# Pairing a strand and covering a sheet on a PAS domain

How can one small protein satisfy an exposed strand's backbone hydrogen bonds while covering a greasy sheet bordered by both positive and negative charges? That was the problem posed by this site on a PAS domain-containing protein from Micromonosporaceae.

The target: MTHIELSLSPLEPIAVDPLHSWSVPVSSAEESCLVIDASGVIVAASTAWIRLLSVERPSELAGHHVRDVLCLIDFTAAGNELGEAEREQIPPLLALTSKRPARGLLRVRGAQGAPSRTLDAVSTPLWQSGQVVGSLSFFAAV

The starting 66-residue minibinder: RYYALEIKISVDASDSSDSLLRAFDFVLDIIDFISESASEVSILELKKVKKGGKIYYFFLIIFKKN

The structures and binding effects here were all computed, not measured in a laboratory. The binder's first strand paired with the target's N-terminal strand, while its helix lay across target V122 and F138. Each design was made from, and compared with, the best so far, called the template.

## E6D and S42T

According to the model, E6D with S42T likely diminished binding. Binder D6 kept the backbone hydrogen bond to target S7. On the second strand, threonine traded a hydrogen bond to target S21 for one to P18's backbone and added packing. These contacts did not explain the loss.

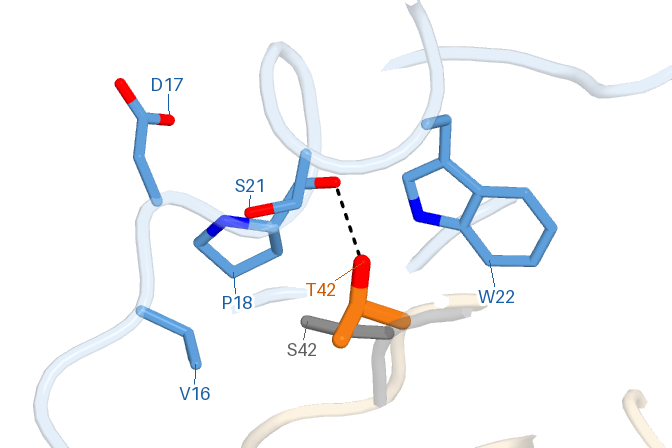
S42T near target V16, P18 and S21, with the old side chain gray, the new orange and target residues blue. In every panel, a dashed line is a polar contact in that particular model; only those that persist from model to model count as bonds in the text.

## V41E and S42A

For V41E with S42A, the predicted verdict was destabilizing for binding. Alanine lacked the hydroxyl that had bonded to target S21, while the loop glutamate brought charge near nonpolar target P18, L126 and W127. Either could have been costly.

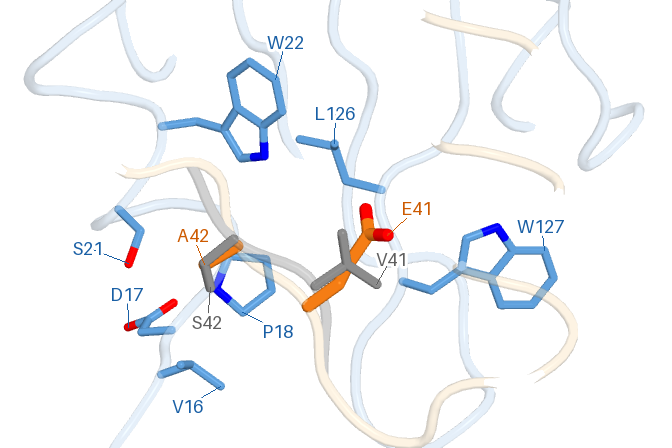
V41E and S42A near target P18, S21 and W127.

## Y2F and D25H

Bearing Y2F and D25H, the binder was predicted to bind less strongly. Removing tyrosine's hydroxyl erased a hydrogen bond to the backbone of target I14. On the helix, histidine touched target R103 as well as V122, while binder L28 lost target L136.

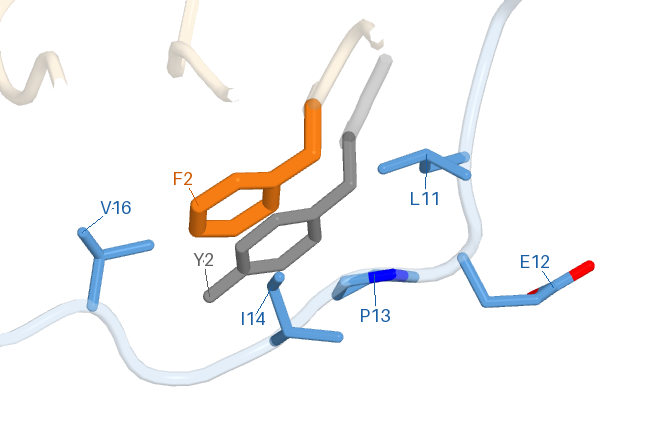
Y2F beside target L11, P13 and I14.

## K8R and K48R

K8R with K48R weakened modelled binding. Binder R8 kept its backbone pairing with target E5 but stopped resting against it, and binder R48 preserved the salt bridges to target E30 and E31. Conserving charge was apparently not enough.

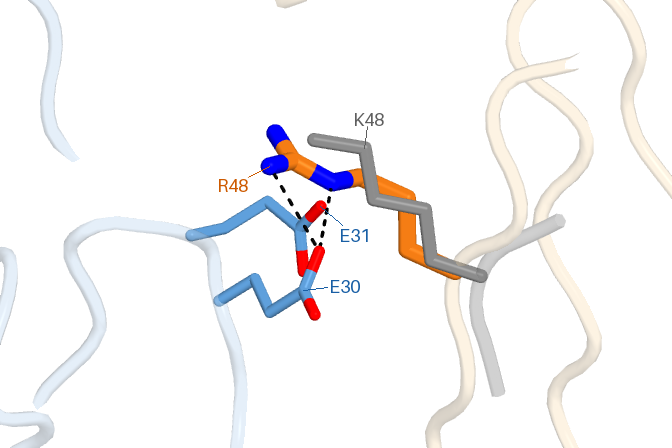
K48R beside target E30 and E31.

## L21P and F63Y

Within the binder, L21P and F63Y left predicted affinity about the same, so the template stayed. Proline gave up most of leucine's contact with the target sheet, while binder Y63 still met target L8. The pose shifted, bringing binder L20 onto target E31 and F138, perhaps in compensation.

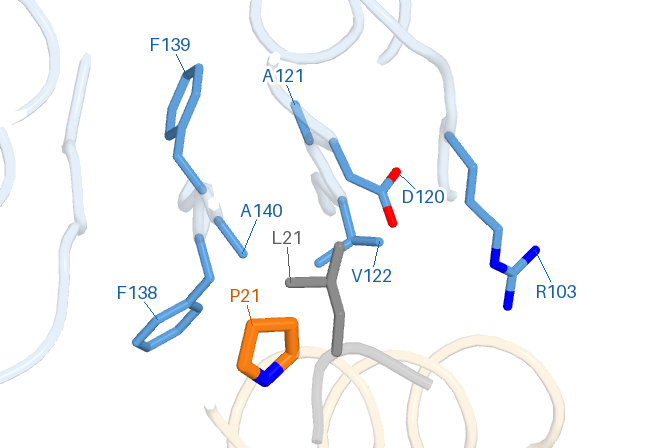
L21P near target V122, F139 and A140.

## I7V and I31Y

Predicted affinity was compromised by I7V with I31Y. Valine kept the strand contact with target L6, but helix position 31 exchanged target W22 for P101. The binder shifted, possibly to accommodate the ring, and its first strand lost some packing against target T2 and L11.

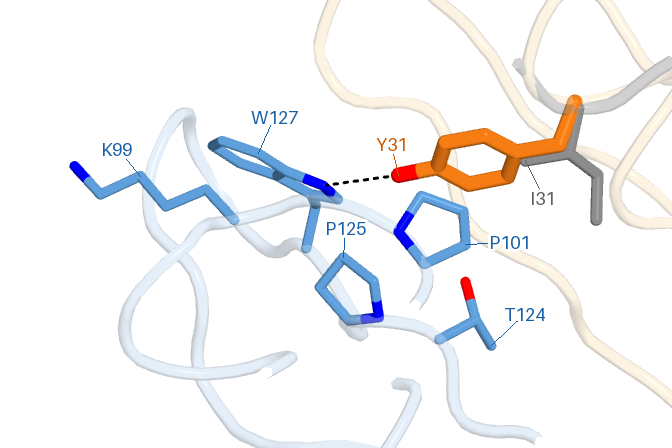
I31Y near target P101 and W127, with the old binder laid onto the new pose.

## F24H and D25N

The model suggested that F24H with D25N reduced binding. Binder F24 had rested against target E31 and F138; histidine met V122 instead, in a shifted pose. Asparagine left target V122 and hydrogen-bonded to R103. The lost aromatic packing may have outweighed that bond.

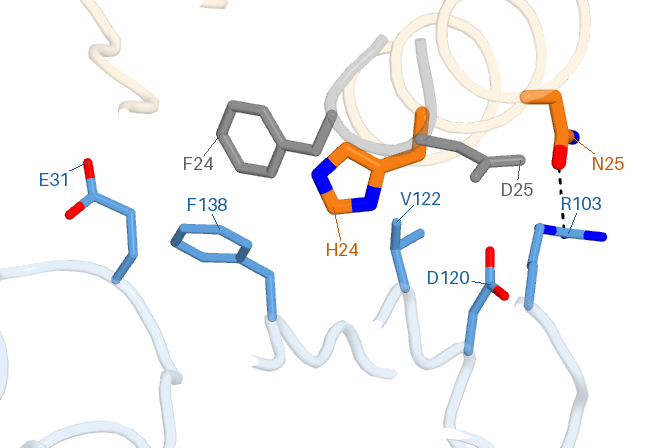
F24H and D25N among target E31, R103, V122 and F138.

## S10N and K48Y

The computed verdict on S10N with K48Y was strongly destabilizing for binding. Binder S10 had paired with target H3, and binder K48 with target E30 and E31. Tyrosine cannot form those salt bridges, but the binder could not be placed reliably, leaving the cause uncertain.

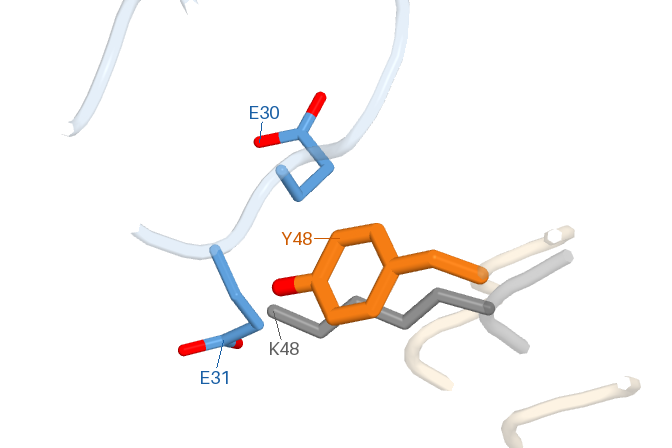
K48Y with target E30 and E31.

## E6D and D25S

Carrying E6D and D25S, the binder was expected to bind more strongly, and it became the template. Position 6 still paired with target S7, and position 25 still touched target V122. Since E6D had appeared in a weaker design, serine seemed the likelier contributor, but the contacts offered no clear reason.

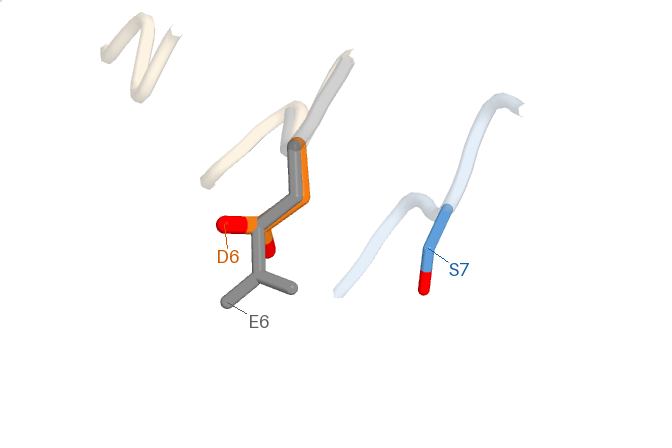
E6D beside target S7.

## I9Y and I43Y

I9Y with I43Y weakened predicted binding. Binder Y9 pressed against target T2 and I4, which isoleucine had only grazed, and binder Y43 reached beyond target W22 to T124 and L136. Elsewhere, binder Y2 lost its bond to target I14, and binder D18 its salt bridge to target R103. The added bulk may have disturbed the wider fit.

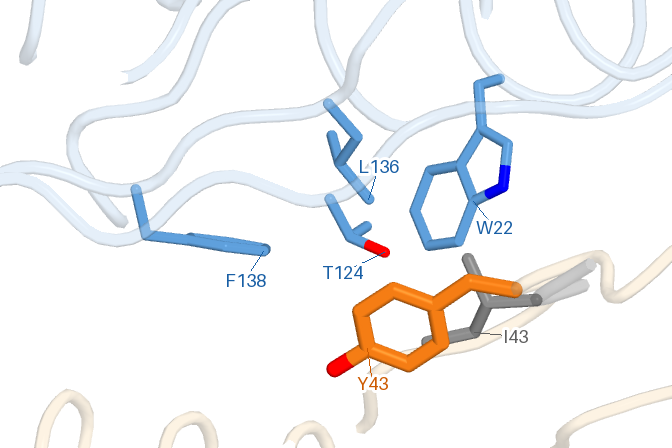
I43Y near target W22, T124 and L136, with the old binder laid onto the new pose.

## Y2F and I62V

In the binder, Y2F and I62V did not appreciably alter computed affinity, and neither was kept. Both strand residues touched target L11. The hydrogen bond to target I14 disappeared again, suggesting that tyrosine's hydroxyl was dispensable.

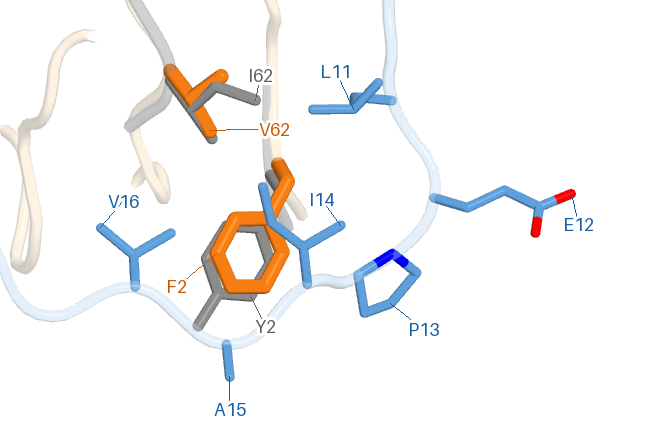
Y2F and I62V around target L11, P13 and I14.

## I7E and K48P

Modelled affinity suffered with I7E and K48P. Glutamate set a charge against hydrophobic target L6. Proline removed the salt bridges to target E30 and E31, and it generally suits strands poorly. The pose shifted, and either substitution could have been responsible.

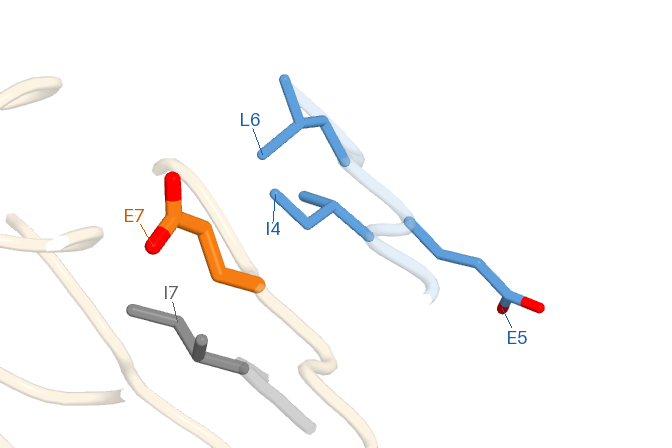
I7E beside target I4, E5 and L6.

## I7V and S42H

By the model's account, I7V with S42H likely enhanced binding, and both entered the template. Valine still met target L6. Histidine kept a hydrogen bond to target S21 while adding packing against V16, P18 and S21, a plausible source of the gain.

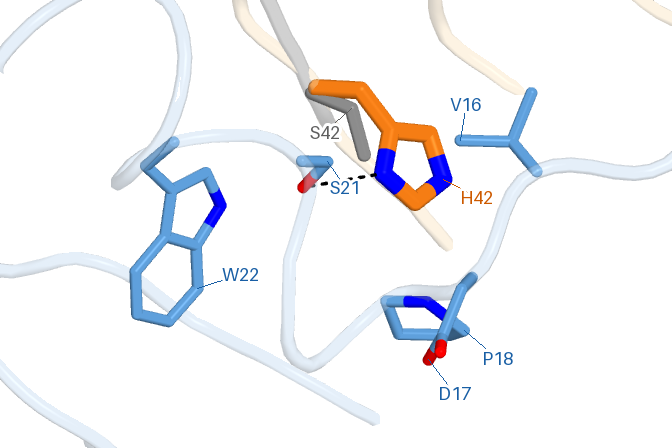
S42H near target V16, P18 and S21.

## S17A and E45D

S17A with E45D was predicted to destabilize binding. In the loop, alanine lost serine's hydrogen bond to the backbone of target A141, and binder S19 lost its bond to target T2. Position 45 only brushed target P25 either way, making the loop the likelier cause.

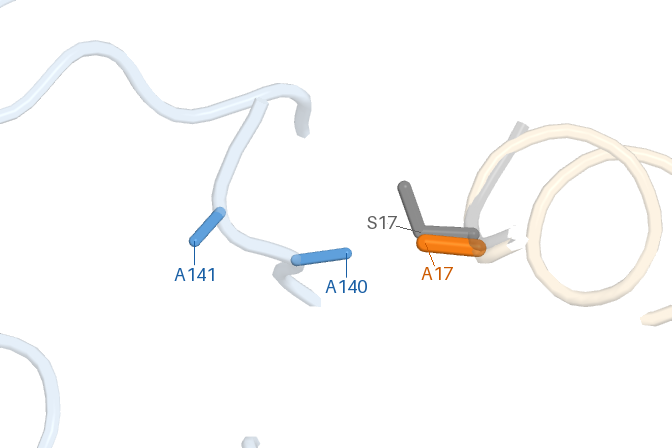
S17A beside target A140 and A141.

## L21F and H42T

Bearing L21F and H42T, the binder was predicted to bind far more strongly, and it became the template. Phenylalanine kept leucine's contacts with target D120, V122, F138 and A140 and added A121 and F139, perhaps covering the sheet more fully. Threonine left target V16 and S21, stayed on P18, touched L126 and bonded to W127's backbone. Neither substitution was tested alone.

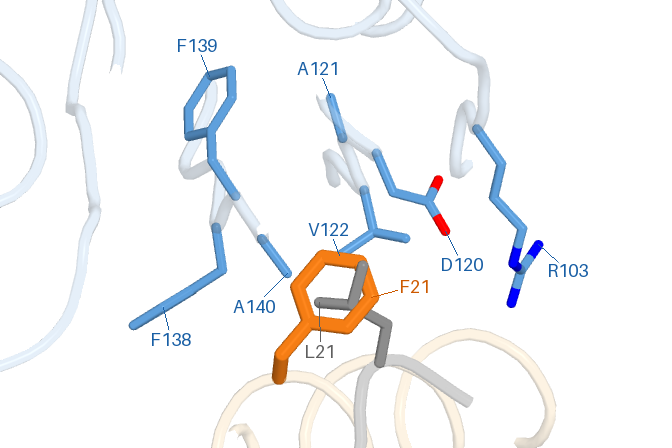
L21F against target A121, V122, F138 and F139.

## Y2F and S25E

Y2F with S25E left predicted binding about unchanged, and the template stood. Position 2 kept its contacts with target L11. Position 25 lost a backbone hydrogen bond to target R103, touched V122 and brought negative charge near D120. That tolerance argued against charge removal alone explaining the earlier gain with D25S.

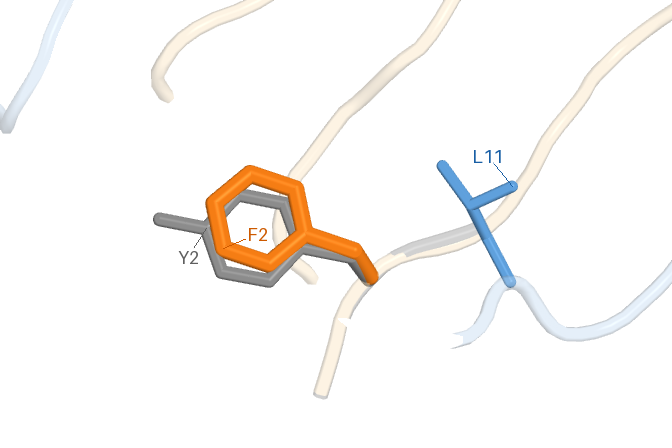
Y2F beside target L11.

## What this target wanted

The best design carried E6D, V7 from I7V, L21F, D25S and S42T, and its predicted binding was far better than at the start.

Its sequence: RYYALDVKISVDASDSSDSLFRAFSFVLDIIDFISESASEVTILELKKVKKGGKIYYFFLIIFKKN

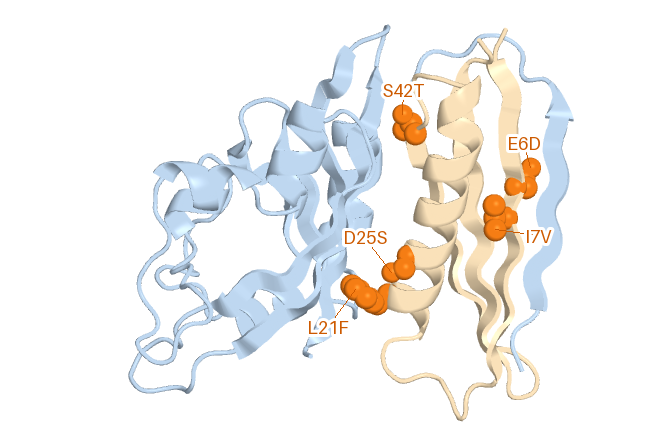
The final complex, target pale blue and binder pale orange, with side chains that differ from the start as orange spheres.

The predictions favored a first strand whose even positions from 2 to 10 paired with the target's backbone, while nonpolar side chains at 5, 7 and 9 met target L8, L6 and I4. On the binder's helix, they favored hydrophobic F21, F24 and L28 over the sheet around target V122, with serine at 25, although glutamate was tolerated.

At the edges, binder D29 and D32 complemented target R103, with D32 also reaching target R100, and binder K48 bridged target E30 and E31. Position 42 was best served by a side chain that both packed and hydrogen-bonded, though threonine appeared in weaker and stronger designs alike.

The predictions disfavored designs that replaced binder K48, put charge at 7 or 41, put histidine at 24, or introduced tyrosine at 9, 31 or 43. Because substitutions always came in pairs, each of these preferences remained an inference.